# Mutating a nanobody against a molybdate transport regulator

The binder covered a largely helical surface of the molybdate transport system regulatory protein from Bacteroidota, where lysines and arginines lay among hydrophobic side chains and neighboring loops. The sequence used may represent one domain of the protein.

Target sequence: MENLKIEGYIWLETTNGLKIGRGRAKLLNCIDKTGSIAAAAREIGIPYRKAWGMVKEMNEFSNTALVFKNLGGKNGGGAFLTKEGKKIVEKYKKINGQFILFKSNTL

Starting nanobody (VHH): EVQLQASGGGLVQAGGSLRLSCAASRSLSGLLSMGWYRQAPGKQRELVASIDDVNGALYPDSVKGRFAISRDNAENTVYLQMNSLKPEDTAVYYCNTEDLDDRSFWGQGTQVTVSS

Folding the sequences together gives this model.
Amino acid sequence: MENLKIEGYIWLETTNGLKIGRGRAKLLNCIDKTGSIAAAAREIGIPYRKAWGMVKEMNEFSNTALVFKNLGGKNGGGAFLTKEGKKIVEKYKKINGQFILFKSNTL
Amino acid sequence: EVQLQASGGGLVQAGGSLRLSCAASRSLSGLLSMGWYRQAPGKQRELVASIDDVNGALYPDSVKGRFAISRDNAENTVYLQMNSLKPEDTAVYYCNTEDLDDRSFWGQGTQVTVSS
Repeated sequence: MENLKIEGYIWLETTNGLKIGRGRAKLLNCIDKTGSIAAAAREIGIPYRKAWGMVKEMNEFSNTALVFKNLGGKNGGGAFLTKEGKKIVEKYKKINGQFILFKSNTL
Repeated sequence: EVQLQASGGGLVQAGGSLRLSCAASRSLSGLLSMGWYRQAPGKQRELVASIDDVNGALYPDSVKGRFAISRDNAENTVYLQMNSLKPEDTAVYYCNTEDLDDRSFWGQGTQVTVSS
């Protein structure tokens, strides 16, 4: 019998068909940490326009926005996760962690 | 493209410790994950530790409590602290990373030999 390994990726899918995989989860987590889409983009090493586009898509294809942008105020602009955005990141963390360990099992 | 350099292997007696290092050619913060794998002769490569910003550090049961993965973003380096080593831990150890486009990159291995 061949030695077999489990390979693959997982994502969570919203009711509107948005897939939240490792990349989008990392971006959301980084926005939560830094309070800024621009800072998150710099930290991850992607163009700001790409990060902004990812946020726009996630908000458009979710029933509830995942990221709110603060476009102005006493401290200038910023961004933060909504309650739903935080829930999705935490759910993804749990499920993906279980999947990583599941893949490490021998068949 | 990411280049990885693994080092720190060697010969150690059972019960001993080693620390492996994996230097990356780019910032770790731009990568999805870092991991350590091992492969003994005639066996498949297996995960021994994983670390990322979302999940933190994860370990299979075979090394849980004995191995610790960590990273130093300033040095672009990931470490594997291996304690309470057993002859069964003898293998070539490889580090691995995945970028935001899900491309996988592997370092050259470093040999760890644990004598009884």

All structures and binding outcomes here were predictions, with no experimental measurements behind them. Residues are numbered sequentially along each chain, not by an antibody scheme.

Of the nanobody's three binding loops, CDR1 initially met target R22, K26 and E43. CDR2 reached the target helices around K26 and N96, while CDR3 touched target Y9, R22 and I44. Each variant was made from the running best, at first the starting design, and compared with it.

## Variant 1: D102Y

Binder D102, in CDR3, formed a salt bridge with target R22 and rested against Y9. The predicted effect of tyrosine on binding was unfavorable, and it was not kept. No reliable pose emerged, so losing the salt bridge was only a possible cause.

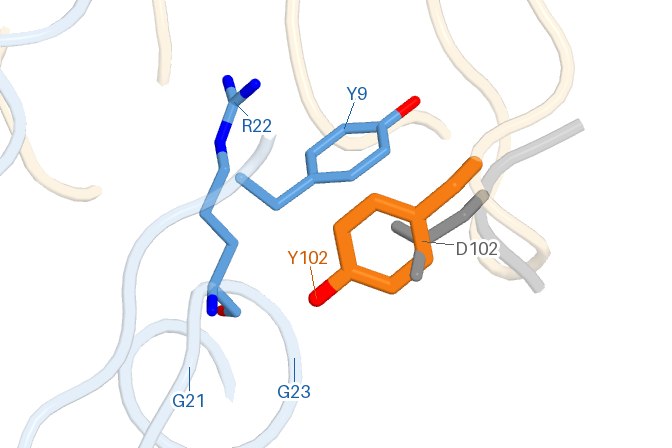
D102Y near target Y9 and R22, with the old side chain gray, the new one orange and target residues blue. Only one of the repeated predictions is pictured each time, with dashes for its possible hydrogen bonds; some don't hold up in repeat predictions, and the text doesn't count them.

## Variant 2: S29F

In CDR1, binder S29 lay against target E43 and hydrogen-bonded to its backbone, while its own backbone bonded to target K26. With phenylalanine, predicted affinity went down, and the starting design stayed. The complex could not be modelled with confidence, though phenylalanine plainly lacks serine's hydrogen-bonding hydroxyl.

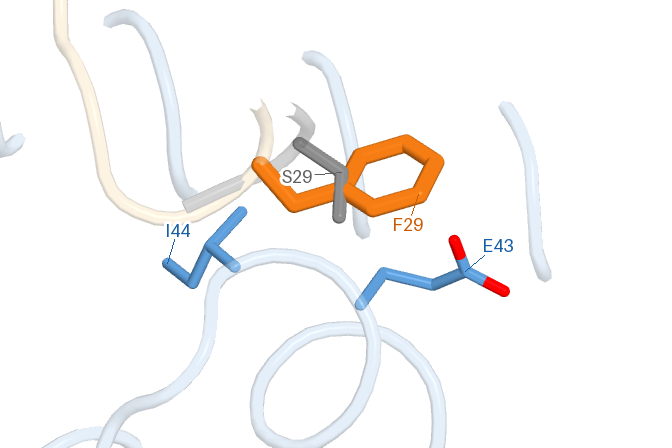
S29F beside target E43 and I44.

## Variant 3: G30H

Binder G30, also in CDR1, only grazed target E43 and I44. For G30H, the computed binding verdict was strongly favorable, making this the running best. Histidine settled against target I44 and G45, while binder L100 lost contact with I44. The ring probably covered surface that glycine, with no side chain, had left open.

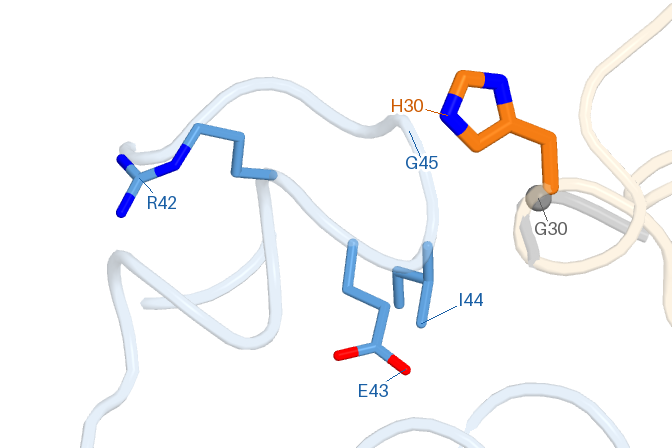
G30H with target R42, E43, I44 and G45.

## Variant 4: L32F/D102Y

Binder L32 in CDR1 touched target R22, and binder D102 still had its contacts with target R22 and Y9. Predicted binding improved after the two mutations, and both were carried forward.

F32 met target R22 and K26, and Y102 lay against target Y9 and R22. Binder V54 gained target K26 and Y92, although binder D53 now sat near the like-charged target E43. Aromatic rings suit the flat, charged end of arginine, which may explain the gain. Neither mutation could take sole credit: D102Y had been unfavorable alone, but that was before G30H.

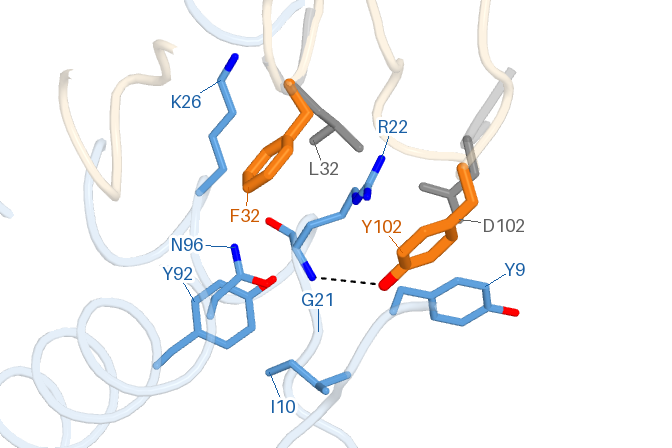
L32F/D102Y among target Y9, R22, K26 and Y92.

## Variant 5: Y102V

Binder Y102, resting on target Y9 and R22, was changed to valine. Modelled binding suffered, so tyrosine stayed. Valine reached the same two residues, but presumably covered them less fully than a broad ring.

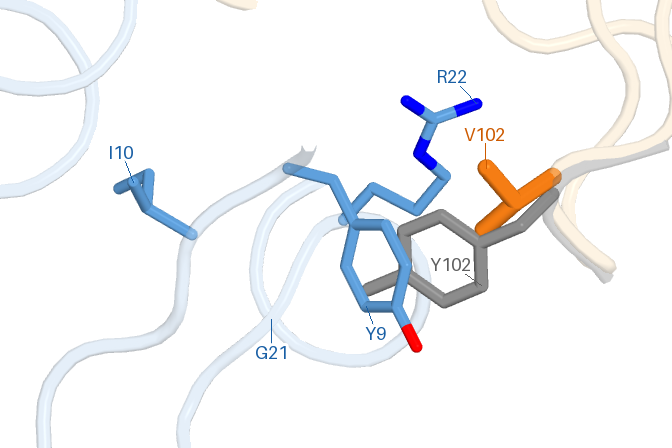
Y102V beside target Y9 and R22.

## Variant 6: D52S

Binder D52, in CDR2, made only glancing contact with target I100. The predicted verdict on serine was improved binding, and D52S joined the running best.

S52 had no persistent target contact. Elsewhere, binder Q44 gained a hydrogen bond to the backbone of target N3, and the backbone of binder D53 lost one to target N29. Removing a charge beside D53 may have helped, but the contacts offered no clear explanation.

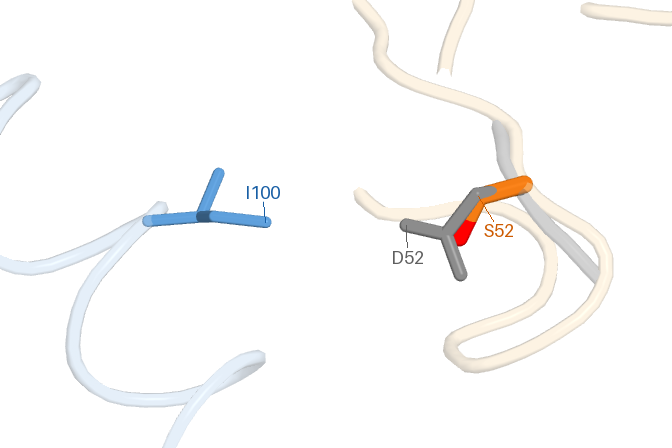
D52S near target I100.

## Variant 7: S29I

Binder S29 still held its hydrogen bonds to target K26 and E43. Isoleucine's computed effect on binding was strongly unfavorable, and serine was retained. I29 touched target K33 instead, with both bonds gone, suggesting that the branched side chain could not fit where serine had.

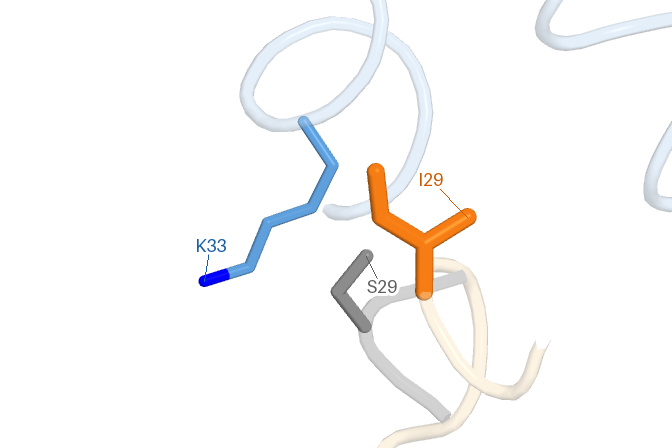
S29I near target K33, with the old binder laid onto the new pose.

## Variant 8: F32N

Binder F32, which leaned on target R22, became asparagine. Predicted affinity dropped sharply, and the variant was set aside. There was no dependable pose to inspect, but a small polar amide would probably replace the ring's packing poorly.

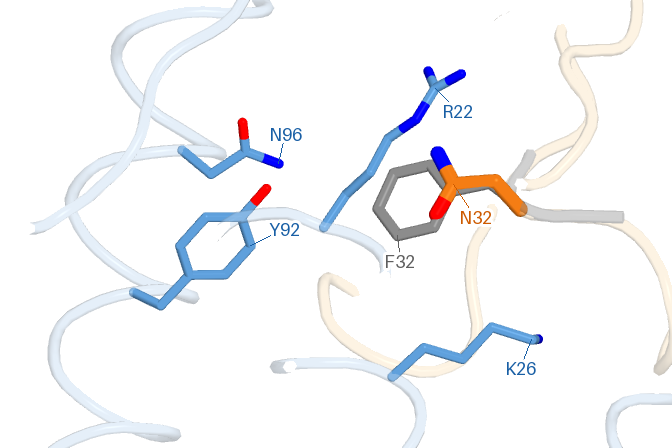
F32N among target R22, K26, Y92 and N96.

## Variant 9: S29Y

Tyrosine replaced binder S29, the hydrogen-bonding partner of target K26 and E43. Here the modelled binding verdict was unfavorable, and the running best stood. Y29 kept the backbone bond to K26 and still touched E43, but lost the bond to E43's backbone. Together with phenylalanine and isoleucine, this suggested a need for a small side chain with a well-placed hydroxyl.

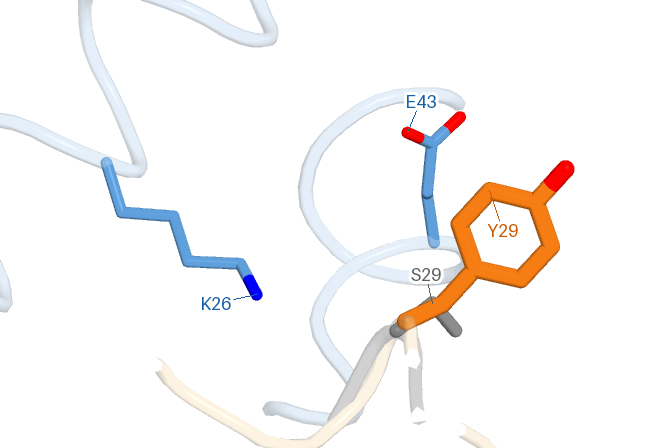
S29Y beside target K26 and E43.

## Variant 10: H30E/D53N

Binder H30 covered target I44 and G45, while binder D53 in CDR2 sat near the negative charge of target E43. Predicted binding was greatly reduced after the pair of mutations, and neither was kept.

E30 still touched I44 and G45, and N53 only brushed target K26, N29, K33 and E43. Glutamate may have brought a new repulsion toward E43, or asparagine may have forfeited attraction to the lysines. The two effects could not be separated.

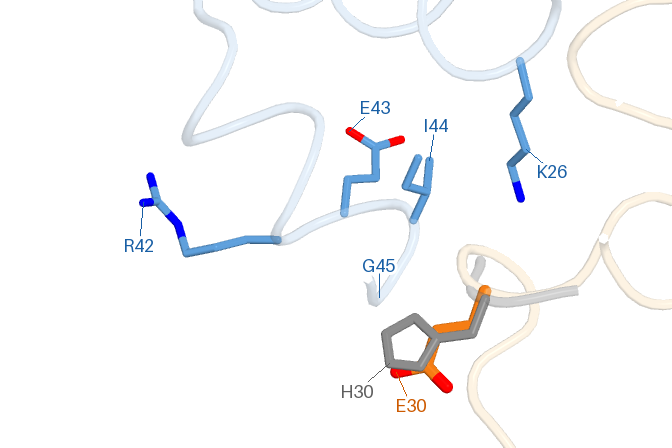
H30E with target K26, E43, I44 and G45.

## Variant 11: L100E

Binder L100, in CDR3, by now rested against target K26. With glutamate there, computed binding suffered badly, so leucine remained. E100 scarcely reached target R22. Binder Q44 lost target K5, and binder Y102 lost a hydrogen bond to the R22 backbone, although binder F32 gained target G23. Packing against lysine's hydrocarbon stem apparently mattered more than offering an opposite charge.

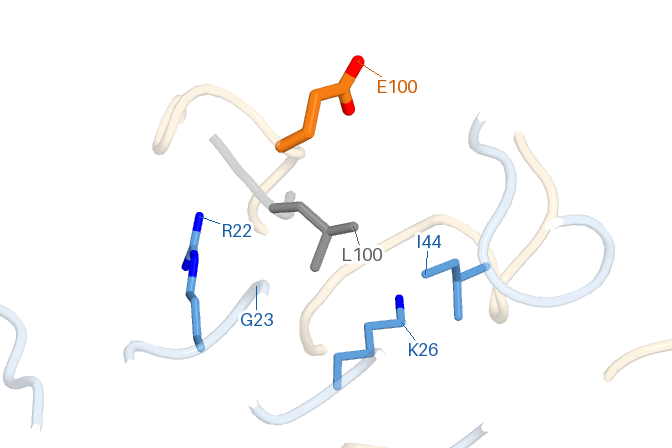
L100E among target R22, G23, K26 and I44.

## Variant 12: V54Y

In CDR2, binder V54 nestled against target K26, Y92 and K93. The verdict on tyrosine was much worse predicted binding, and it was dropped.

Y54 kept those partners, added target A25 and N29, and hydrogen-bonded to the backbones of target R22 and K26. These richer contacts did not explain the loss. One possibility was strain from fitting a large ring into a space suited to valine.

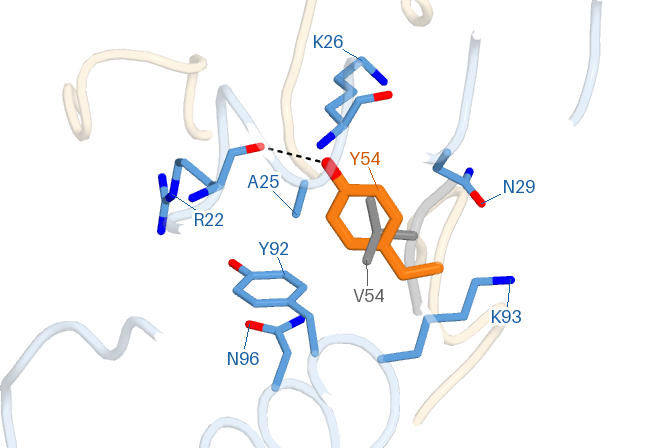
V54Y among target R22, A25, K26, N29, Y92 and K93.

## Variant 13: N55I

Binder N55, in CDR2, hydrogen-bonded to target N96 and the backbone of K93. Isoleucine had essentially no predicted effect on binding and was not adopted. I55 lay against N96 without either bond. Binder V54 traded target K93 for A25, while binder L58 and L100 gained target L101 and R22, respectively. The added packing may have offset the lost bonds.

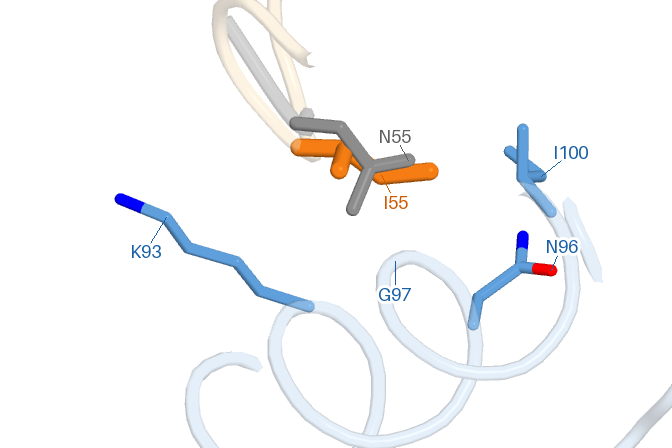
N55I beside target K93, N96, G97 and I100.

## Variant 14: L28I/L31P

In CDR1, binder L28 skimmed target K26, and binder L31 hydrogen-bonded to that lysine through its backbone. Expected affinity fell steeply with the two mutations, and both were discarded.

I28 made no lasting contact, while P31 kept the backbone bond. Binder S29 lost all its contacts, though binder H30 gained a bond to the backbone of target G45. Proline restricts backbone shape and may have reshaped the loop, but L28I could also have contributed.

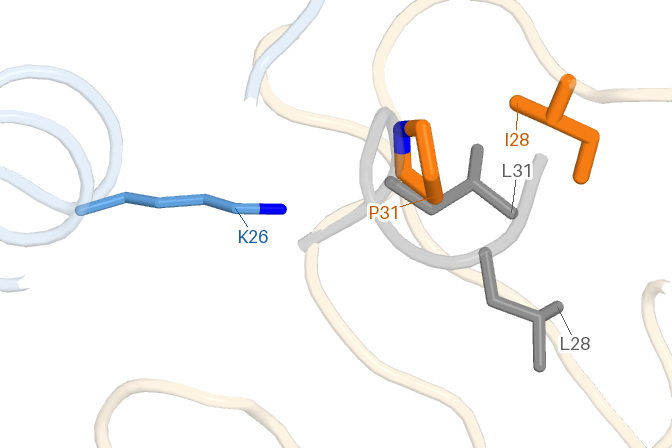
L28I/L31P near target K26.

## Variant 15: Y59R

Binder Y59, in CDR2, lay just within reach of target L101. For arginine, the computed binding verdict was neutral, leaving the running best unchanged. R59 touched L101 just as lightly, as might be expected at the edge of an interface.

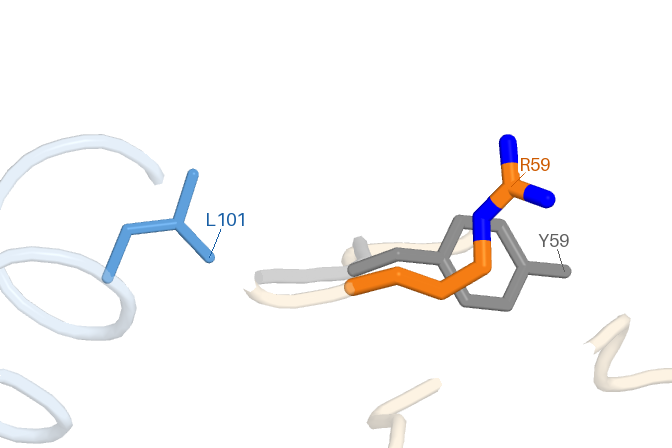
Y59R near target L101.

## Variant 16: N55R

Arginine replaced binder N55, which bonded to target N96 and the K93 backbone. Predicted binding was reduced afterward, and asparagine stayed. R55 touched both residues and bonded to N96, but the K93 bond vanished, as did binder V54's contact with K93. New contacts, from binder F32 to target Y92 and binder D53 to target N29, apparently did not compensate. Unlike isoleucine, arginine also brought positive charge near a lysine, a possible extra cost.

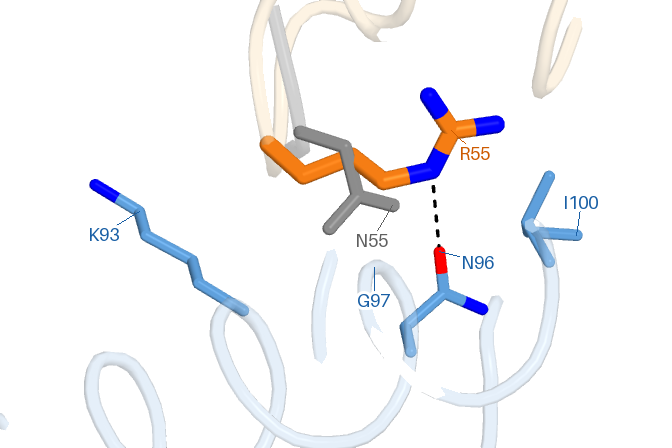
N55R beside target K93 and N96.

## Variant 17: F32Y/Y59F

Binder F32 lay on target R22, and binder Y59 had marginal contact with target L101. With both mutated, modelled binding suffered, and the pair was not kept.

Y32 retained R22 and added a hydrogen bond to target N96, while F59 remained peripheral. Binder R45 and D53 gained backbone bonds to target K5 and N29, respectively. The contacts did not account for the decline, and neither mutation was tested alone.

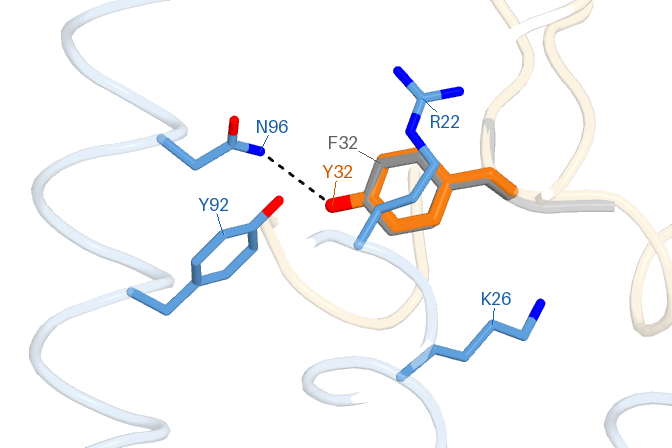
F32Y among target R22, K26, Y92 and N96.

## The final design: G30H/L32F/D52S/D102Y

The overall best was variant 6, which had a confidently modelled interface and was predicted to bind far better than the start.

Final sequence: EVQLQASGGGLVQAGGSLRLSCAASRSLSHLFSMGWYRQAPGKQRELVASISDVNGALYPDSVKGRFAISRDNAENTVYLQMNSLKPEDTAVYYCNTEDLDYRSFWGQGTQVTVSS

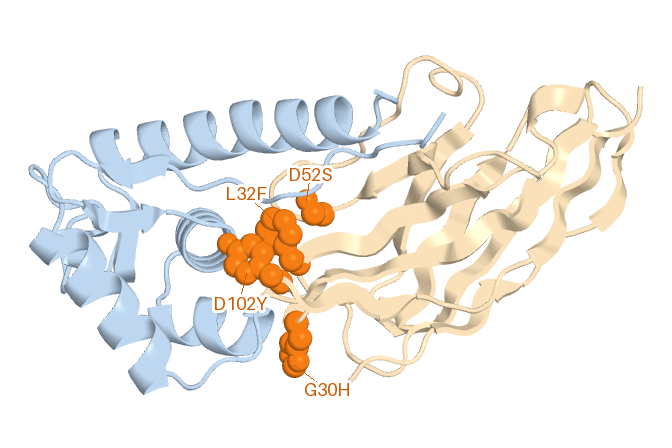
The whole final complex, with the target pale blue, the binder pale orange and side chains that differ from the start as orange spheres.

## What this target wants from a binder

In CDR1, the predictions favored a small hydrogen-bonding serine at binder position 29, histidine at 30 over target I44 and G45, and backbone bonds from 29 and 31 to target K26. Around target R22, they favored aromatic rings, binder F32 and Y102, alongside a salt bridge from binder E98.

Near target K26, the preferred binder side chains were aliphatic: leucine at 100 and compact valine at 54. Serine was favored over aspartate at 52, position 55 accepted asparagine or isoleucine, and 59 tolerated arginine. Binder Q44, L47, L58, E98 and D99 also made contacts, but their preferences went untested.

The predictions argued against bulky residues at binder positions 29 and 54, smaller replacements for the rings at 32 and 102, glutamate at 100 and arginine at 55. H30E/D53N, L28I/L31P and F32Y/Y59F were disfavored as pairs. On this surface, neither an opposite charge nor an extra hydrogen bond guaranteed better predicted binding.